# Shaping a minibinder against an XRE-family helix-turn-helix protein

The target, a transcriptional regulator from an unclassified Butyrivibrio (possibly one domain of it): MNITEEIGNRVRFYRKEKNLSQEELALQSDLHPSYIGQLERGVKTPSVNTIYKITKTLDISMSDFMKNIETIDTAEDSYAMKSYLLIEQETAHDQRAIFEIVEKILSMRPKKPNQ

The starting binder, 70 residues long: SYSFYANATPEQKAELRERFGDEIVGDLANGMDDDEQEDEVEEKLGPEALELYDELRDRNHDEYKAARAQ

Folding the sequences together gives this model.
């Protein structure tokens, strides 16, 4: 997830915390609903001035809105990635043994009903 | 909560039905949130339909502002 996507996720989060629709946020911040939607989806990168307008409407300081934005998680922190990093450190012999165990577990898994 | 469909005029609702079809309009009418509406339109009808959805909701927004400015 990049910073543009995280900014959009935070706008959506705080908007929903205030029980505002995208239309209501757009109206109160003097922006268009399509722009709010594109911003929340990570399609548009907002200017600092635009972020300021939005955070002022949402009654959150720019400082609080941007807190910890540099430490956001990425898709690389998934359990798939964590498993890769653990296995990568092992010898080729042990990597093969681990693969055989995973393969066996996956082959033994019961077929799930529709969820 | 406030939604585009709930505040659409009869003319706008007719345009939505003509352009998006009964299934999508039925889902919009069930009080679906704005972001859920976006997801459904794009998923079921594609990005061109999402552009049209955006045009219509911006039009509704502009009309709403003009009415309140009087």

The site ran along the target's helical residues Q22, E23, E24, A26 and L27, through a loop bearing D30, L31 and H32, and into the next helix at P33, S34 and R41. Target R12, R15 and K16 added positive charge on one side. The binder approached with its N-terminal loop and helices 3 and 4.

All structures here were predicted, and every outcome came from scoring those modelled interfaces, with nothing measured. Each round edited the running best and was compared with it.

## Helix 3 and the surface around target P33

Round 1 combined D35->Q and R57->D, and predicted affinity fell sharply. Binder D35 had formed salt bridges with target R15 and K16, which neutral glutamine cannot do. Binder R57 had hydrogen-bonded to target Q22 and rested on P33, though near the like charge of R41. The variant could not be placed reliably, so its contacts were unknown.

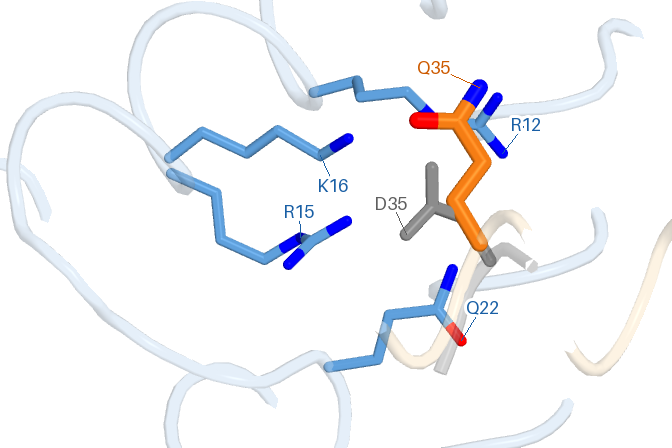
D35->Q overlaid on the earlier pose near target R12, R15, K16 and Q22, with the old side chain gray, the new one orange and target residues blue. The close-ups each come from a single predicted structure, whose polar contacts are dashed; the text counts only contacts that most of the models share.

Round 2, F4->R with H61->R, was far inferior by the score. Binder F4 had no stable contact, but H61 lay against target E23, A26, L27, H32 and P33, hydrogen-bonding to E23 and the L31 backbone. A flexible, charged arginine may suit that partly nonpolar surface poorly, although no dependable pose emerged to show it.

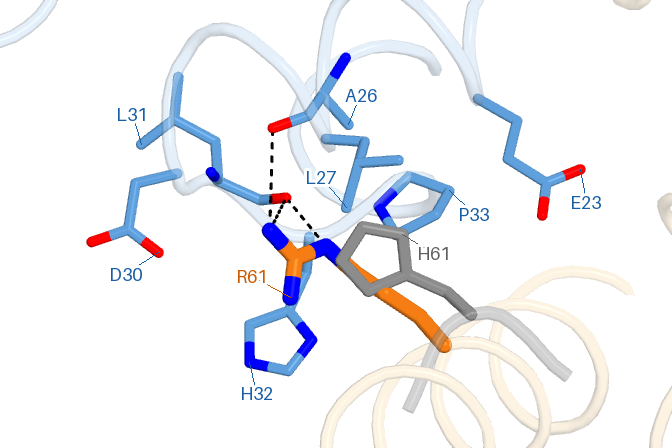
H61->R beside target E23, A26, L27, H32 and P33.

In round 3, Y2->F and H61->Y were predicted to impair binding. Binder F2 kept a backbone hydrogen bond to target S21 and added one to E24. Y61 covered target A26, L27, H32 and P33 and bonded to the backbone of A26 and L31, but left E23, while binder Y64 came off target L27. These mixed changes gave no clear explanation.

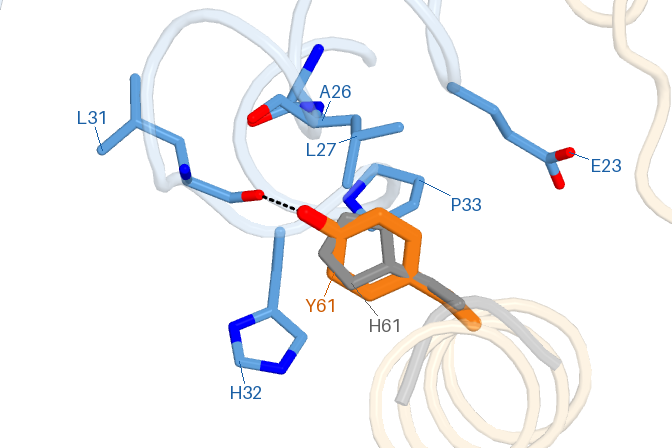
H61->Y among target A26, L27, L31, H32 and P33.

Round 4 paired D34->Q with H61->F, and predicted affinity rose. Binder Q34 lay against target Q22 and E23, giving up the aspartate's backbone hydrogen bonds but removing a negative charge beside E23. F61 made no hydrogen bonds and simply covered target A26, L27, H32 and P33. Tyrosine had covered the same residues, so a ring with no polar group to satisfy may fit better, though the credit could not be divided. Both edits entered the running best.

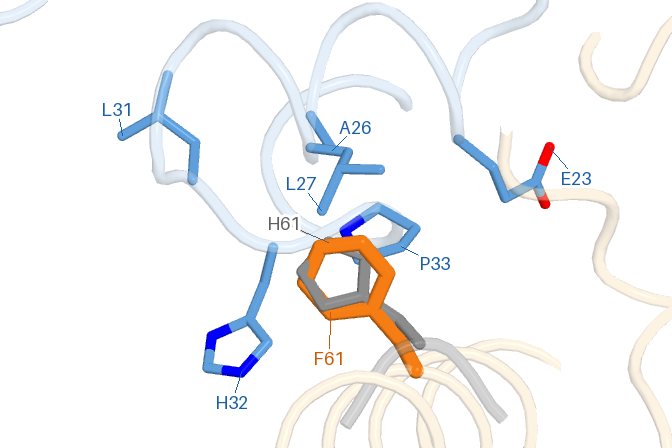
H61->F among target A26, L27, H32 and P33.

## The acidic side chains of helices 3 and 4

Round 5 brought F4->T, N7->D and D58->E, a set inferior by the score. Binder T4 exchanged packing on target E23 for hydrogen bonds, and position 7 stayed out of contact. Binder D58 had bonded to both the side chain and backbone of target S34, whereas E58 only touched H32. Aspartate often caps the exposed backbone at the start of a helix, and the longer glutamate probably overshot that spot.

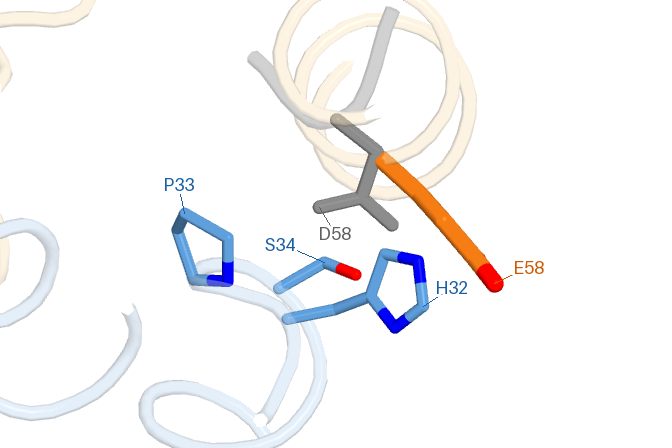
D58->E beside target H32, P33 and S34.

With E38->D and L56->A in round 6, predicted affinity fell. Binder D38 retained the salt bridge and packing with target R41, and position 56 touched the target in neither form. Binder Q34 gained contact with target P33, while binder F4 lost target E23 and binder D33 lost target R15. The exchange pointed to no single cause.

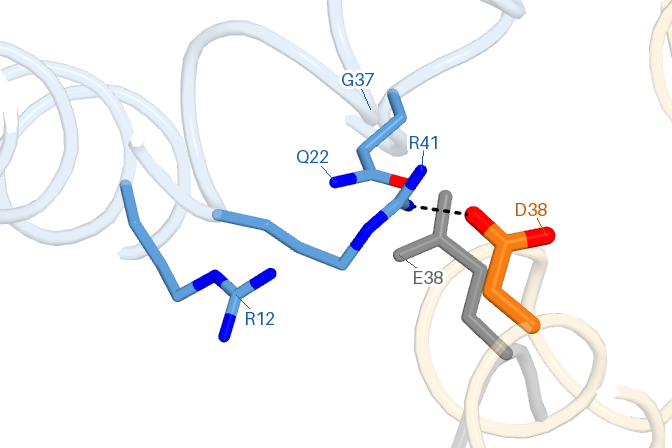
E38->D near target R12, Q22, G37 and R41.

Round 7, S1->Q and D54->S, was predicted to impair binding severely. Binder position 1 only grazed target E24 either way. Binder D54 had rested on target S34 and formed a salt bridge with R41, but the small, neutral serine lost the bridge and hardly reached S34. Weaker support for helix 4 was a plausible cause.

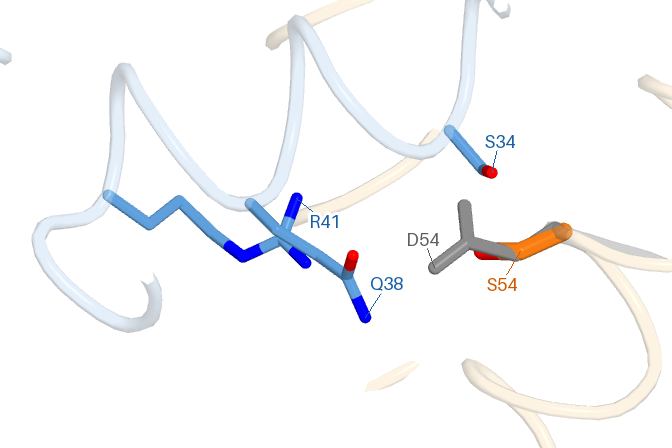
D54->S near target S34, Q38 and R41.

The round 8 variant, Y2->K with D54->E, was inferior by the score. Binder Y2 had lain against target E23, while lysine only brushed S21. Binder E54 kept the negative charge and the contact with target S34, yet hydrogen-bonded to Q38 instead of pairing with R41. Conserving a charge did not conserve its partner.

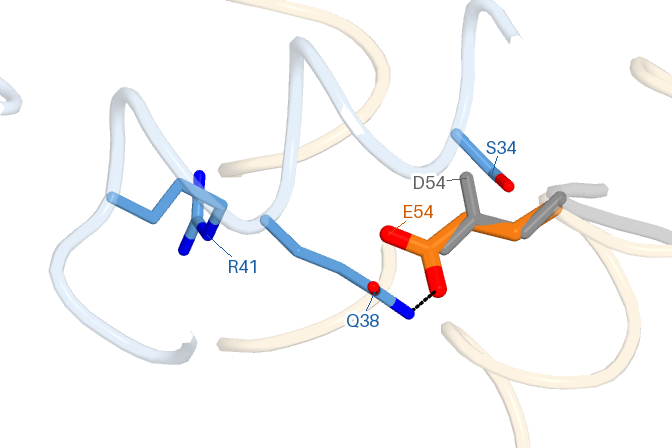
D54->E near target S34, Q38 and R41.

Round 9 joined E38->D to N60->H and was predicted to improve binding. Binder D38 kept the salt bridge to target R41, and position 60 remained out of contact. Binder Q34 settled on target P33 and bonded to its backbone, and binder D35 hydrogen-bonded to target Q22. Similar shifts had appeared in round 6, so the contacts did not explain the opposite outcome, and the accompanying edits probably mattered. Both edits were carried forward.

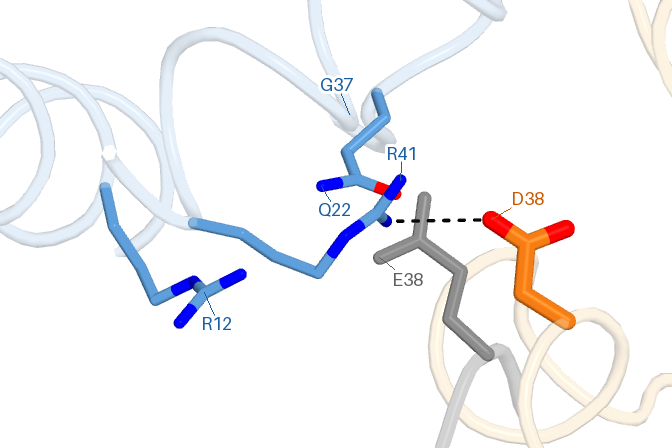
E38->D with target R12, Q22, G37 and R41.

## The margins of the interface

In round 10, E36->Q and L56->A sent predicted affinity down steeply. Neither binder position held a stable contact before or after. Binder F4 lost its backbone hydrogen bond to target E23 and binder D58 gained packing on target S34, small changes that left so large a fall unexplained.

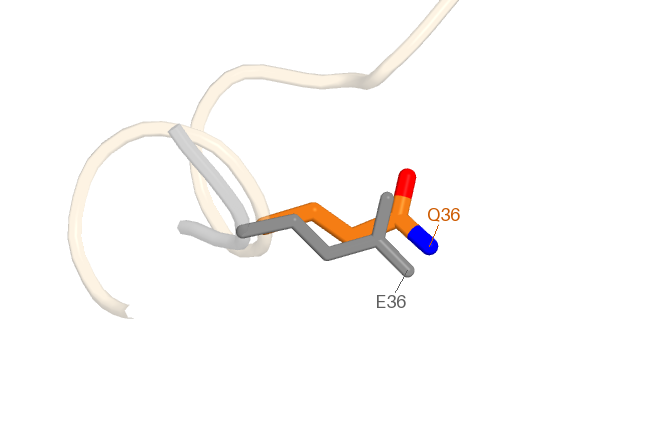
E36->Q, with no target residue close enough to draw.

Round 11 made S3->R, Q34->D and D62->E, and was far inferior by the score. Binder R3 touched target S21 where serine had grazed E23, and E62 kept the hydrogen bond to target H32 without the packing. Binder D34 lost target P33 and scarcely met Q22, while binder D35 swung from target Q22 and R41 toward R15 and K16. Helix 3 appeared to have slipped from its seat.

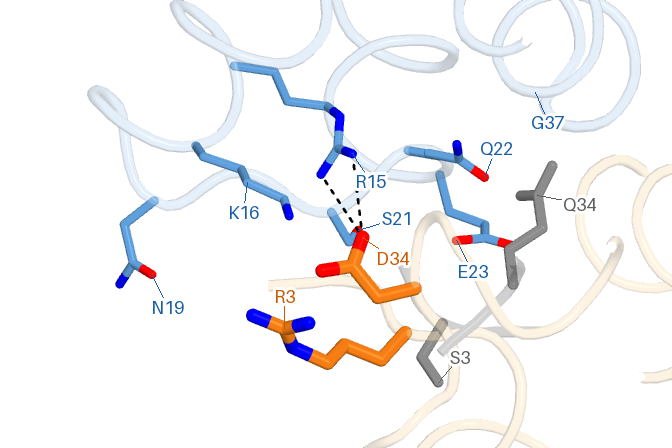
Q34->D and S3->R near target R15, K16, S21, Q22 and E23.

Round 12 introduced Y53->F, L56->A and R68->K, and the result was superior by the score. None of these helix 4 positions contacted the target steadily in either form, so the interface offered no explanation. An effect on the binder's own helix was possible, but L56->A had also appeared in inferior variants and could not be credited alone. All three edits joined the running best.

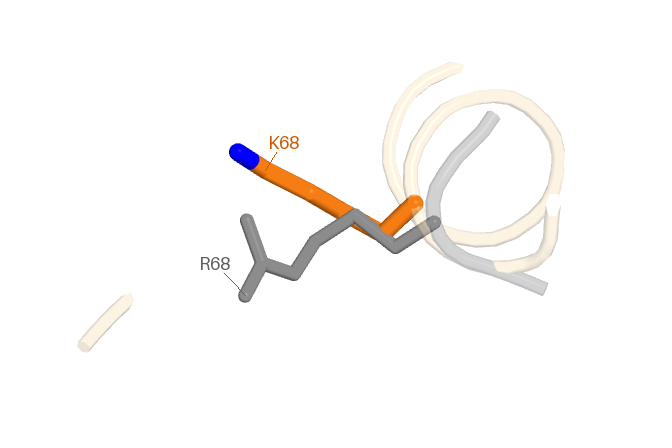
R68->K, with no target residue within drawing range.

## The binding faces of helices 3 and 4

D35->V and D54->Y, in round 13, were predicted to impair binding. Binder D35 had by then bridged target R12 and R41 and bonded to Q22, and nonpolar valine kept none of this. Binder D54 had been touching only target S34, and tyrosine spread onto G37 and Q38 as well. That broader contact, plus new salt bridges elsewhere, apparently did not offset the losses, which included binder Q34's hold on target P33.

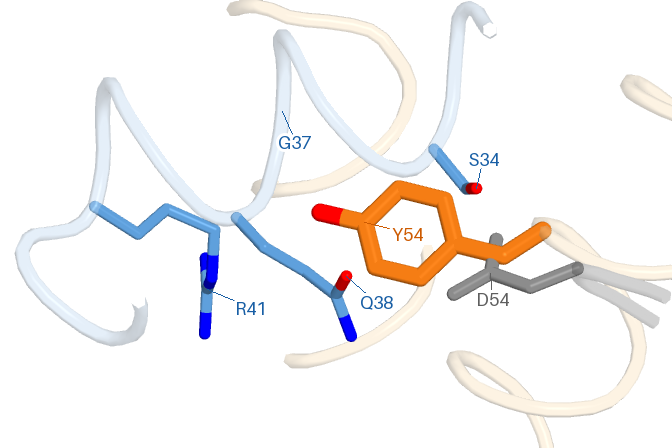
D54->Y beside target S34, G37, Q38 and R41.

Round 14 tried F4->M with D58->Y, and predicted affinity fell a long way. Binder F4 had bonded to target E23 through its backbone, which methionine could in principle also do. A bulky tyrosine seemed less able to reproduce binder D58's close hydrogen bonds to target S34, though no trustworthy pose was found.

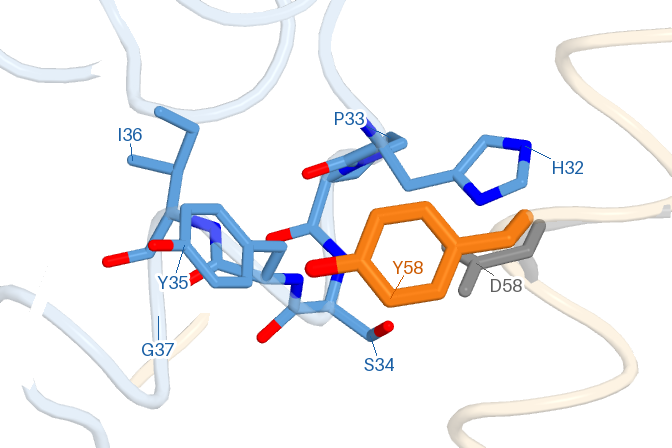
D58->Y overlaid on the earlier pose near target H32, P33, S34 and Y35.

For round 15 the edits were D58->N and D62->Y, predicted to impair binding greatly. Both binder aspartates had lain against target H32, with D58 bonding to S34 and D62 to H32 itself. Asparagine kept the size without the charge, while tyrosine changed both. With the pose uncertain, either could have been responsible.

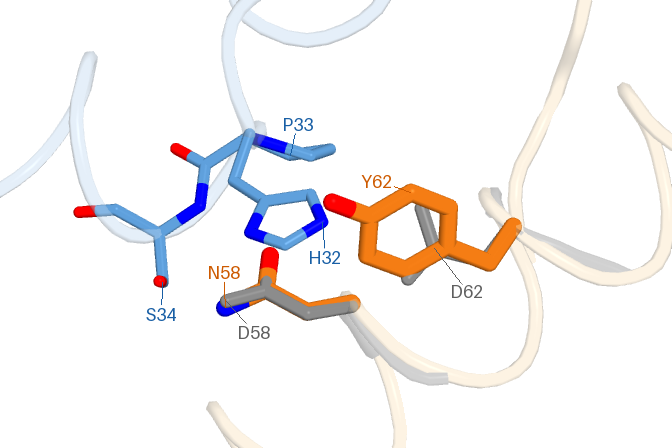
D58->N and D62->Y overlaid on the earlier pose near target H32, P33 and S34.

Round 16, I24->L with Q34->F, proved far inferior by the score. Binder position 24 stayed away from the target. F34 lost the glutamine's contacts with target Q22 and P33, and binder D35 let go of target R12 and Q22. A phenyl ring cannot donate a hydrogen bond to the P33 backbone, which may have loosened helix 3.

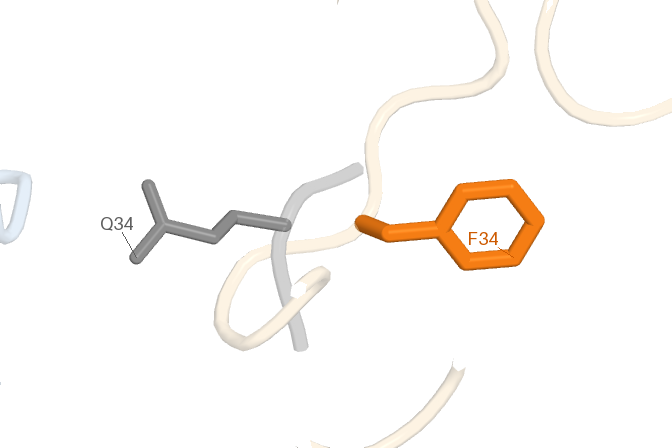
Q34->F with the old binder overlaid on the new pose and no target residue close enough to draw.

After Q34->D and E36->K in round 17, predicted affinity dropped heavily. Binder position 36 still made no stable contact. Binder D34 lost target Q22 and P33 and sat near the like charge of E23, despite new salt bridges elsewhere. Together with rounds 4 and 11, this suggested that aspartate was poorly suited to position 34.

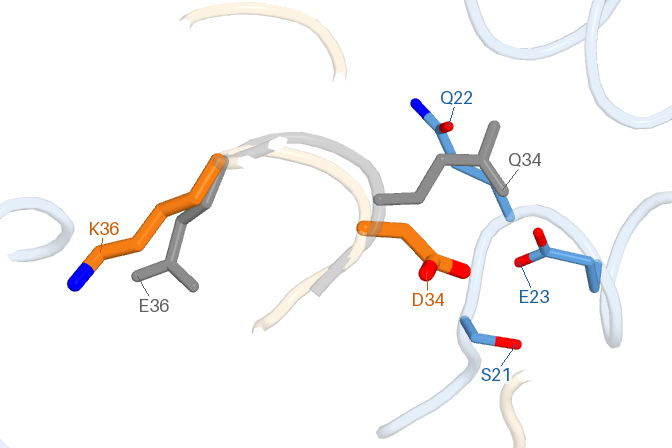
Q34->D and E36->K near target S21, Q22 and E23, with the old binder overlaid on the new pose.

Round 18 combined D58->E and F61->T and was far inferior by the score, with no reliable pose. Glutamate at binder position 58 had already missed target S34 in round 5. Threonine was probably too small to replace binder F61's coverage of target A26, L27, H32 and P33.

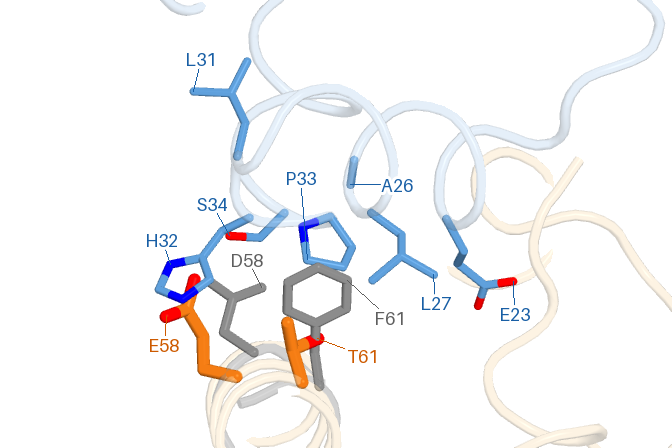
F61->T and D58->E overlaid on the earlier pose near target A26, L27, H32, P33 and S34.

## What this target wants

The best design was that of round 12, far superior to the start by the score and with a confidently predicted interface. It carried D34->Q, E38->D, Y53->F, L56->A, N60->H, H61->F and R68->K.

Its sequence: SYSFYANATPEQKAELRERFGDEIVGDLANGMDQDEQDDEVEEKLGPEALELFDEARDRHFDEYKAAKAQ

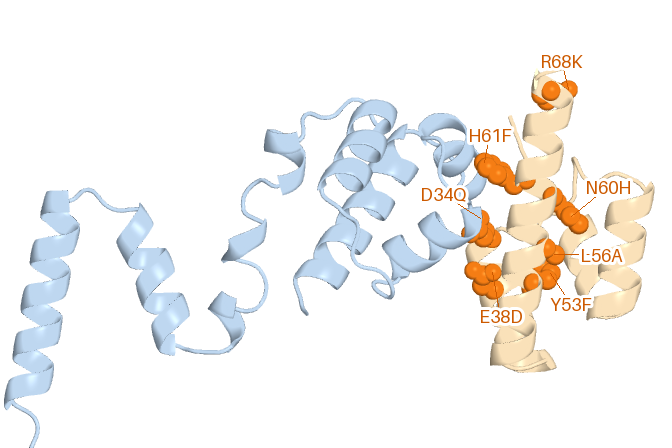
The final complex, with the target pale blue, the binder pale orange and side chains that differ from the start as orange spheres.

Because edits always came in groups, each preference was an inference. On binder helix 4, the predictions favored phenylalanine at 61 over target A26, L27, H32 and P33, a short acid at 58 for target S34, and retaining D62 against target H32. Binder D54 on target S34, R57 on target P33 and K65 on target L27 and D30 completed that face.

On helix 3, they favored a neutral hydrogen-bond donor, glutamine, at 34 beside target Q22 and P33. Acids at binder 35 and 38 met the target's positive charge, with D35 reaching R12 and R41 and D38 reaching R41. The binder's N-terminal loop added contact with target E23 and E24.

The predictions argued against aspartate or phenylalanine at binder 34, loss of charge at 35, replacement of the aspartates at 54, 58 and 62, and arginine, tyrosine or threonine at 61.